Recognition of ribosomal RNA large subunit methyltransferase H by a nanobody

An exposed β-strand beside a helix poses a mixed chemical problem: backbone groups need hydrogen-bond partners, nonpolar side chains need cover, and nearby charges need water or a countercharge. Here a nanobody faces such a site on ribosomal RNA large subunit methyltransferase H from Bacteroidota. The structures and binding effects described, however plausible, are predictions rather than measurements.

Target sequence: MKIILLLVGKTEFPWVRSGIELYEERLKHYVSYQRIEIQELKATSSLTRQQIKEREGDAIMKYLKPNDELILMDERGEEFTSERFASQIEKKSIHGTKNVVFAIGGAYGFSDDIYKRANEKISLSKMTFSHQMVRVIFLEQLYRAYTIIKGEPYHHK

Starting nanobody: QVQLVESGGGSVQAGGSLRLSCAASGKTSQIFVFGWFRQAPGKEREGVAALDTIIDETYYADSVKGRFTVSLDNAKNTVYLQMNSLKPEDTALYYCAASPYVVFDNLEPDDYDYWGQGTQVTVSA

Predicted complex (target, then binder):
């Protein structure tokens, strides 16, 4: 199973990049993993929020294969415990899922076409985080999930 | 970081061919898009060709479509621009560029983070 983290917008801050790289380096010991960053749409002063979301959604769709499982990071998504998140990831691997794509959207969220294409939606918290912070938090949680799956010391109840 | 070094420029008669090379080094596994750009004297830098390495798609400016071909040798981390049926209008300084991001416009120079020093192509009438 391969995990793809698909991000709308560049990783802007050196400390965020360092945090991402820390957990990506740990993840490489557990799972085939790739990060794809979609550049921010430029010169958008004449575009509505809806038009921006639609163009971002078209860009996301280019990197999805028909059988990819798309999971949106969305505040309206289901909240999981770390144990339950680990269980869901393990189930996908056992069931032979080839690619699991986690998407973090831009500032305005996802287009309707992306919501229609999505298999699942998850939420990290009811609190709002910057899209830069969410990248590090998600990767730490993904790493934590793999430590639970393998029974390794990191996660504590 | 990524370093890009172009080679293969030179002088050629109209109708001739050249192949430009761009050797990438450094954190090359982080490069998702390669681009070729050119700048003629007194003009702005313009997109010529690009390769998205994630989906294996190529993009060409209308002025070079059918004459130029972009390709990648992954083993050598080297991007090529094969230029056939060259015209005097193709005379320019050619740049290799790379992006660690997927871009919205593959022929937009402002969308690229890493740049080579350029190699001169001169096409005589």
């Amino acid at each position: 199973m391969k995990i793809i983290l698909l991000l709308v917008g560049k990783t802007e801050f050196p400390w965020v990049r360092s945090g991402i790289e820390l957990y990506e380096e740990r993840l490489k010991h557990y799972v085939s993993y790739q990060r794809i960053e979609i550049q921010e749409l430029k010169a958008t002063s004449s575009l509505t929020r809806q038009q921006i979301k639609e163009r971002e959604g078209d860009a996301i769709m280019k990197y999805l294969k028909p059988n990819d499982e798309l999971i949106l990071m969305d505040e309206r998504g289901e909240e999981f415990t770390s144990e339950r998140f680990a269980s869901q990831i393990e189930k996908k691997s056992i069931h032979g899922t080839k690619n699991v794509v986690f998407a973090i959207g831009g500032a305005y969220g996802f287009s309707d076409d992306i919501y229609k294409r999505a298999n699942e939606k998850i939420s990290l918290s009811k609190m709002t985080f910057s899209h830069q912070m969410v990248r590090v938090i998600f990767l730490e949680q993904l790493y934590r999930a793999y430590t639970i799956i393998k029974g390794e010391p990191y996660h504590h109840k | 970081q990524v370093q890009l070094v172009e080679s293969g420029g030179g002088s050629v008669q109209a109708g001739g061919s050249l192949r430009l090379s761009c050797a990438a080094s450094g954190k090359t596994s982080q490069i998702f898009v390669f681009g070729w750009f050119r700048q003629a004297p007194g003009k702005e830098r313009e997109g010529v060709a690009a390769l998205d390495t994630i989906i294996d798609e190529t993009y060409y400016a209308d002025s070079v479509k059918g004459r130029f071909t972009v390709s990648l040798d992954n083993a050598k981390n080297t991007v090529y621009l094969q230029m056939n049926s060259l015209k005097p209008e193709d005379t320019a300084l050619y740049y290799c560029a790379a992006s660690p991001y997927v871009v919205f416009d593959n022929l937009e120079p402002d969308d690229y983070d890493y740049w080579g020093q350029g190699t001169q192509v001169t096409v005589s009438a």

Numbering is sequential along each chain and follows no antibody scheme. In the binder's CDR3, Val102 pairs its backbone with target Glu37 and Gln39, while Phe104 lies between strand and helix. CDR2 meets target Ile36, Lys62 and Tyr63. Each candidate is made from and compared with the reference, the best design so far, initially this nanobody.

(1) With p.Asp110Ser/p.Asp111Glu/p.Asp113Glu in CDR3, the modelled interaction is essentially unchanged. Salt bridges to target Lys42 and Lys10 disappear, while hydrogen bonds still reach Lys42 and Gln39. These ion pairs may contribute little, as is common where water competes. The reference stands.

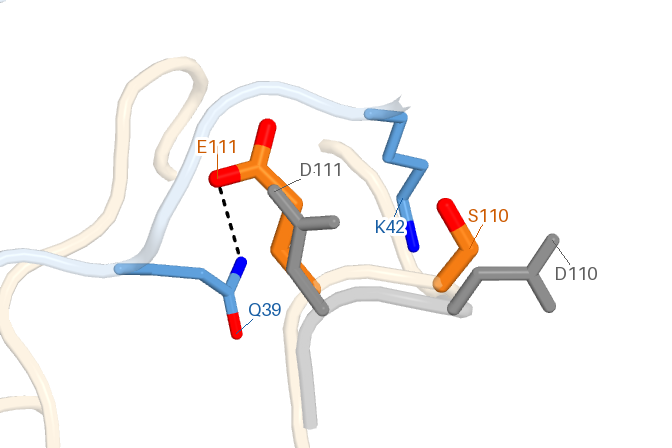
The p.Asp111Glu/p.Asp110Ser replacements near target Gln39 and Lys42, with old side chains gray, new ones orange and target residues blue. In every panel, a dashed line is a polar contact in that particular model; the text goes by what most predictions agree on, which may be fewer bonds.

(2) The CDR2 replacement p.Ile54Leu leaves the modelled interaction about as strong as before. Leucine covers target Ile36 and Tyr63 just as isoleucine does, suggesting that this patch accepts either branching pattern. It is not adopted.

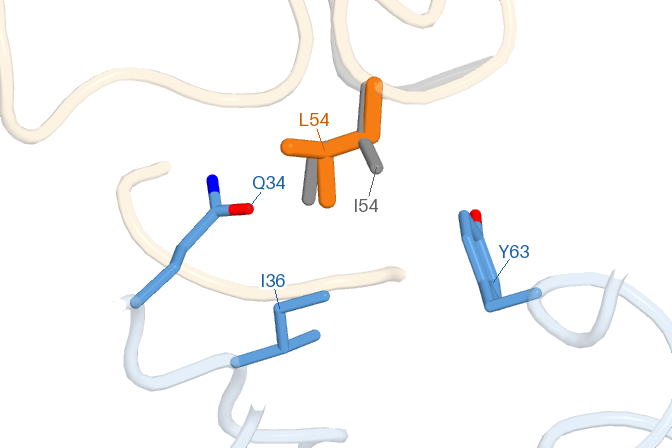
The p.Ile54Leu replacement beside target Gln34, Ile36 and Tyr63.

(3) Combining p.Asp52Ile/p.Ile54Tyr/p.Tyr101Ile makes the modelled interaction much weaker, and the candidate is dropped. In the reference, binder Asp52 hydrogen-bonds to target Tyr63, Ile54 rests on Ile36 and Tyr63, and Tyr101 lies against Lys10, Glu37 and Gln39. An isoleucine side chain cannot supply that hydrogen bond, but the candidate cannot be placed reliably, so the cause remains uncertain.

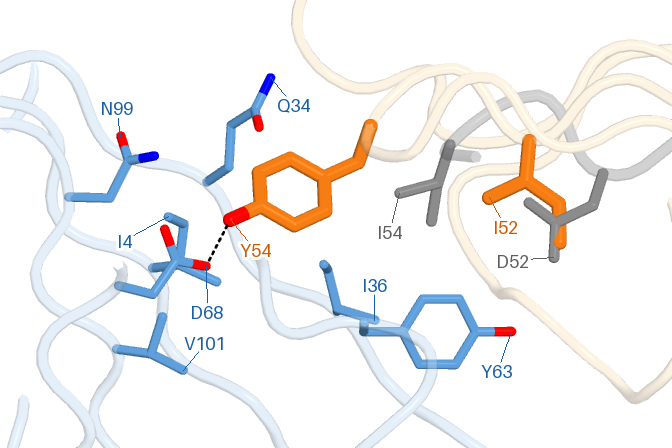
The p.Ile54Tyr/p.Asp52Ile replacements with target Gln34, Ile36 and Tyr63.

(4) The modelled interaction becomes far weaker with p.Ile54Ala/p.Ile55Trp/p.Val102Ile, and none is kept. The binder's two CDR2 isoleucines originally cover target Ile36, Lys62 and Tyr63, and Val102 touches Ile38 and Tyr63. Shrinking one side chain while enlarging the others may spoil the fit around Tyr63, although no dependable structure emerges to confirm this.

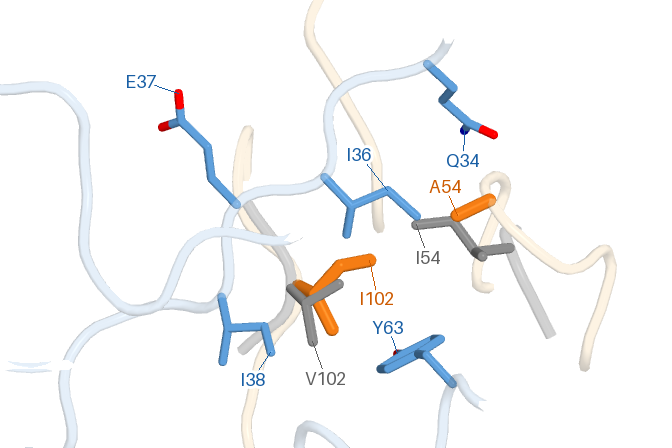
Target Ile36, Ile38 and Tyr63 around p.Val102Ile/p.Ile54Ala.

(5) For p.Phe32Leu/p.Phe104Tyr, the modelled interaction gets stronger, giving a new reference. In CDR1, Leu32 keeps target Ile36 but releases Arg35. Binder Tyr104 retains target Ile38, Leu41 and Ala59 from phenylalanine's broader footprint, and binder Asp111 gains a hydrogen bond to Gln39. A ring with a polar tip may suit this partly polar surface, but neither replacement can be credited alone.

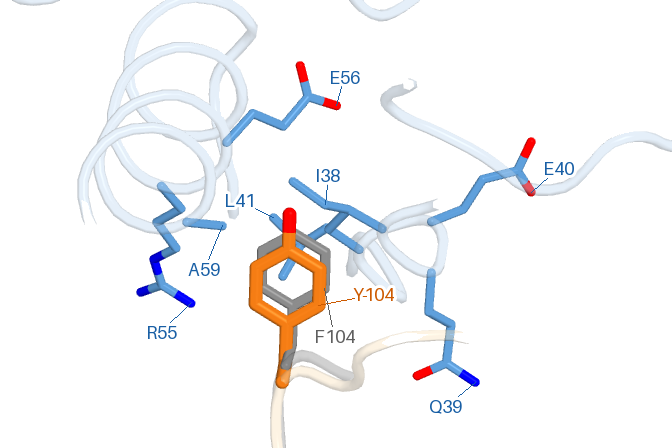
The p.Phe104Tyr replacement among target Ile38, Leu41, Glu56 and Ala59.

(6) Introducing p.Asp111Asn in CDR3 strengthens the modelled interaction, and it is carried forward. The neutral amide still hydrogen-bonds to target Gln39 but gives up packing there and the Lys42 salt bridge. Elsewhere, binder Gln30 gains a hydrogen bond to target Glu21, and binder Tyr104 loses contact with Ile38. Possibly an amide costs less to remove from water than a carboxylate.

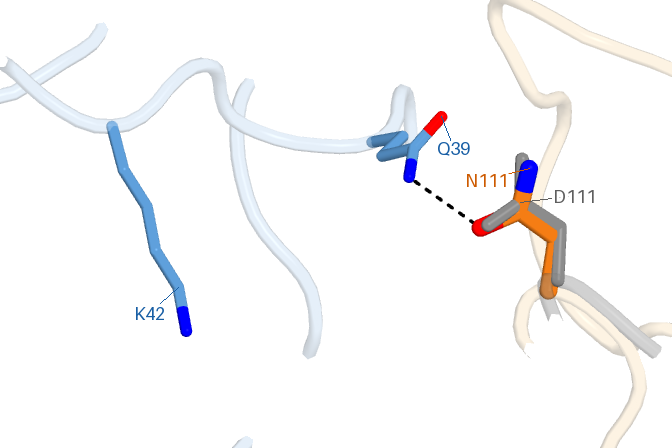
Target Gln39 and Lys42 beside p.Asp111Asn.

(7) The candidate p.Ile55Arg/p.Tyr101Met/p.Tyr104Gly shows a much weaker modelled interaction and is set aside. It removes the CDR3 rings that cover target Lys10, Glu37, Gln39, Leu41 and Ala59, and puts a positive charge at a position facing target Lys62. Lost packing and repulsion are both plausible, but the new binding geometry is unresolved.

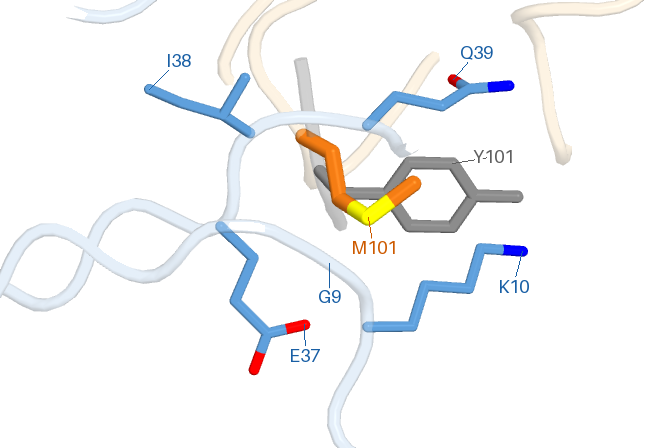
The p.Tyr101Met replacement near target Lys10, Glu37 and Gln39.

(8) With p.Ile54Val/p.Glu57Asp/p.Ser99Val, the modelled interaction grows stronger, and all three enter the reference. Binder Val54 preserves packing against target Ile36 and Tyr63. The shorter Asp57 in CDR2 only grazes target Lys62, losing a salt bridge, and CDR3 position 99 makes no persistent target contact before or after. These contacts do not explain the gain.

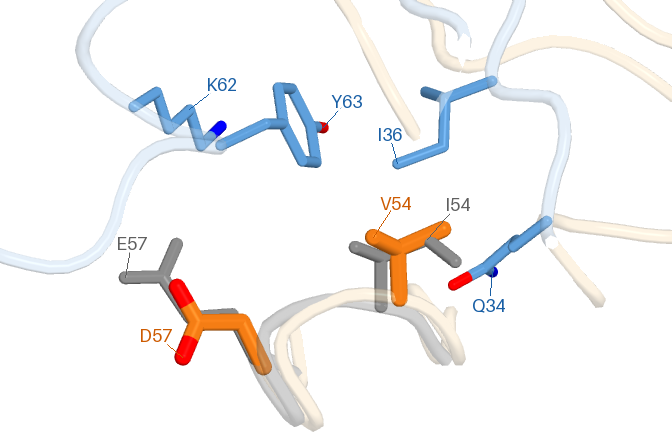
The p.Ile54Val/p.Glu57Asp replacements with target Ile36, Lys62 and Tyr63.

(9) On its own, p.Tyr104Arg greatly weakens the modelled interaction, so tyrosine stays. Arginine keeps the backbone hydrogen bond to target Gln39 and contact with Leu41, but no longer packs against Ile38, Gln39 or Ala59. A flexible, charged chain apparently substitutes poorly for a ring between strand and helix.

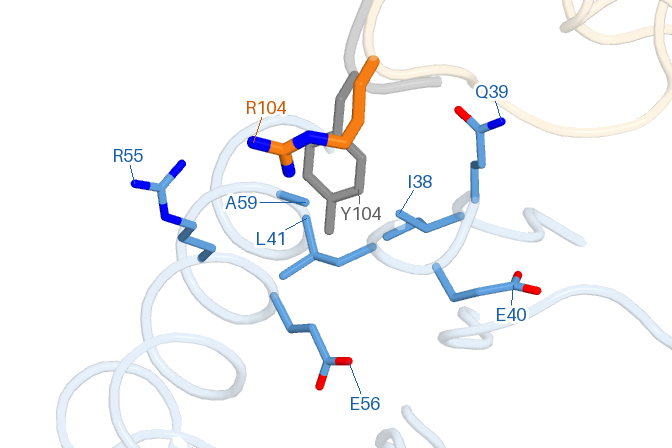
Target Ile38, Gln39, Leu41 and Ala59 around p.Tyr104Arg.

(10) The CDR3 pair p.Tyr104Phe/p.Asn111Ala yields a weaker modelled interaction and is discarded. Phenylalanine retains tyrosine's contacts and adds target Arg55, whereas alanine forfeits the hydrogen bond to target Gln39. That bond is a likely cause, although its loss cannot be separated from removal of the tyrosine hydroxyl.

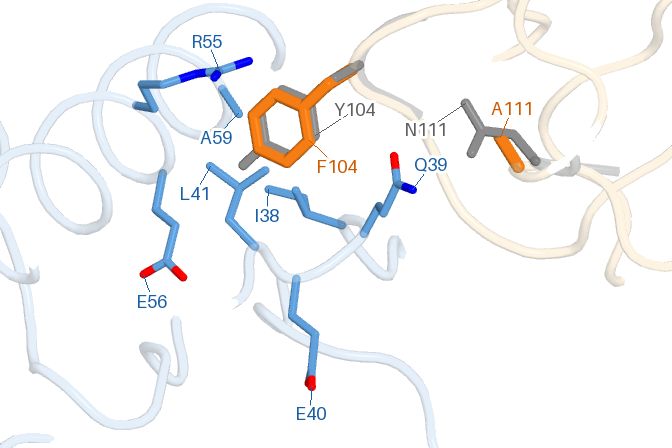
The p.Tyr104Phe/p.Asn111Ala replacements near target Gln39, Leu41 and Arg55.

(11) After p.Val102Ile/p.Val103Pro/p.Tyr104Phe, the modelled interaction is weaker, and the reference holds. Backbone pairing survives, but binder Ile102 loses target Ile36, Pro103 scarcely reaches Gln39, and Phe104 leaves Ile38 and Ala59. Binder Gln30 also loses its bond to target Glu21. Since phenylalanine keeps its packing in the preceding candidate, proline may be distorting the loop.

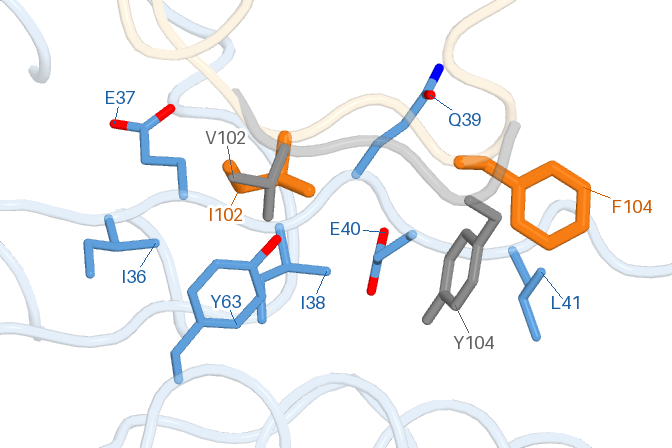
Target Ile36, Ile38, Leu41 and Tyr63 with p.Val102Ile/p.Tyr104Phe.

(12) Taken alone, p.Val102Ile makes no appreciable difference to the modelled interaction and is not retained. Contact with target Ile36 lapses, but backbone pairing and packing against Ile38 and Tyr63 persist. The extra carbon seems tolerable, pointing to the other replacements, or their combination with it, in candidate 11.

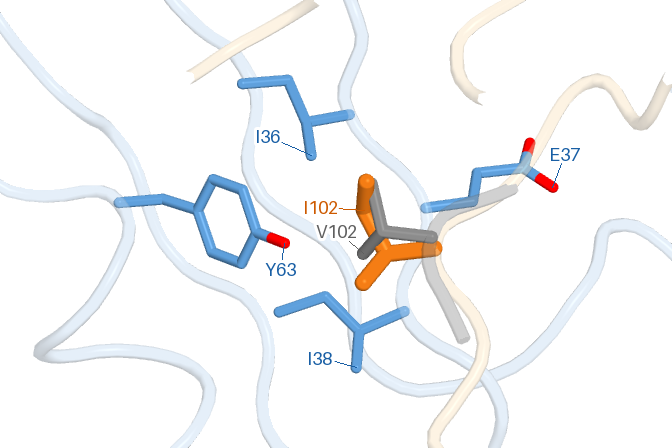
The p.Val102Ile replacement beside target Ile36, Glu37, Ile38 and Tyr63.

(13) Under p.Leu32Asn/p.Val54Lys, the modelled interaction weakens sharply, and both are rejected. Binder Asn32 only brushes target Ile36 and Glu37, while Lys54 keeps Tyr63 but loses Ile36, as does binder Val102. Binder Tyr104 gains a hydrogen bond to the Gln39 backbone, but Gln30 loses its bond to Glu21. The polar replacements probably deprive Ile36 of its hydrophobic cover.

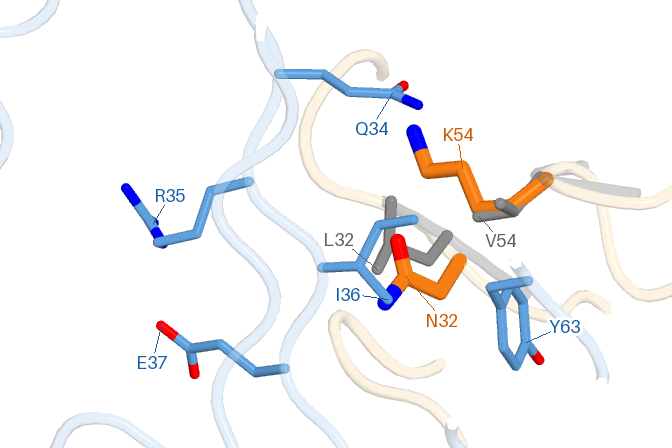
Target Ile36, Glu37 and Tyr63 near p.Val54Lys/p.Leu32Asn.

(14) In CDR1, p.Lys27Tyr leaves the modelled interaction roughly level, and lysine remains. The salt bridge to target Glu21 vanishes and tyrosine finds no lasting partner, suggesting another dispensable ion pair.

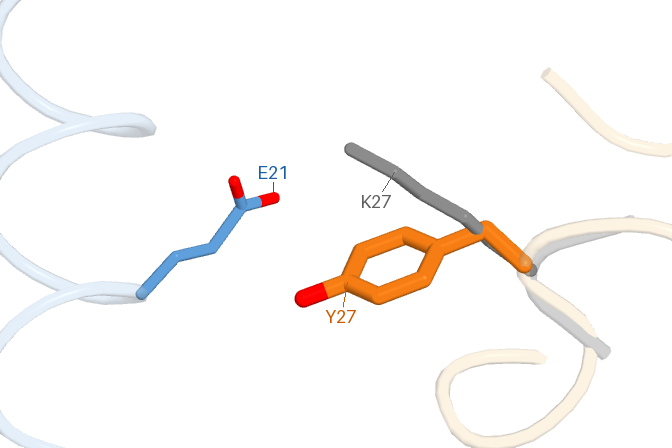
The p.Lys27Tyr replacement and target Glu21.

(15) The combination p.Val54Tyr/p.Asp57Gln/p.Tyr104Val gives a far weaker modelled interaction and is not adopted. Binder Tyr54 adds contact with target Gln34, Gln57 makes no stable contact, and Val104 keeps its backbone bond but packs only against Leu41. Binder Gln30, Val102 and Val103 lose contacts with Glu21, Ile36 and Gln39, respectively. Losing the ring at 104 is a plausible cause, as in candidate 9, though bulk at 54 may contribute.

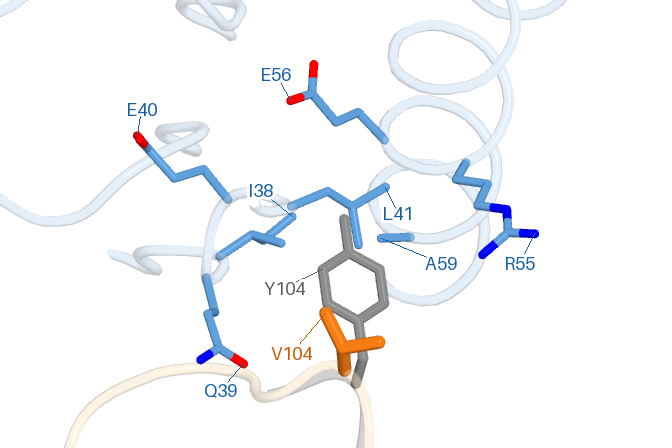
The p.Tyr104Val replacement among target Ile38, Gln39, Leu41 and Ala59.

The best design overall is candidate 8, which carries p.Phe32Leu/p.Ile54Val/p.Glu57Asp/p.Ser99Val/p.Phe104Tyr/p.Asp111Asn. Its modelled interaction is far stronger than the starting nanobody's, and its interface is predicted with confidence.

Final nanobody: QVQLVESGGGSVQAGGSLRLSCAASGKTSQILVFGWFRQAPGKEREGVAALDTVIDDTYYADSVKGRFTVSLDNAKNTVYLQMNSLKPEDTALYYCAAVPYVVYDNLEPDNYDYWGQGTQVTVSA

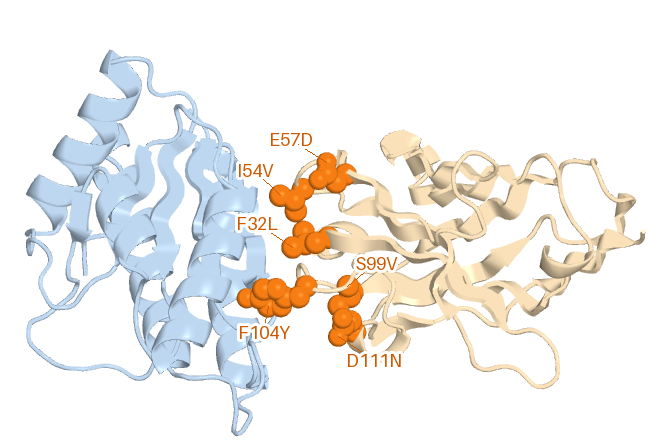
The final complex, with the target pale blue, the binder pale orange and side chains that differ from the start as orange spheres.

For this target, the predictions favor a CDR3 that pairs its backbone with target Glu37 and Gln39, with valine or isoleucine at binder position 102. They favor an aromatic ring at 104, tyrosine in the best design, over target Ile38, Leu41 and Ala59, and a neutral amide at 111 bonding to Gln39. Compact aliphatic residues at 32 and 54 suit the patch formed by target Ile36 and Tyr63. Binder Asp52, Ile55, Tyr101 and Val103 are prudent to keep, although none is tested alone. Salt bridges appear to matter less than packing. The clearest thing to avoid is arginine at 104; combined replacements also caution against small residues there, proline at 103, and polar or oversized side chains around target Ile36.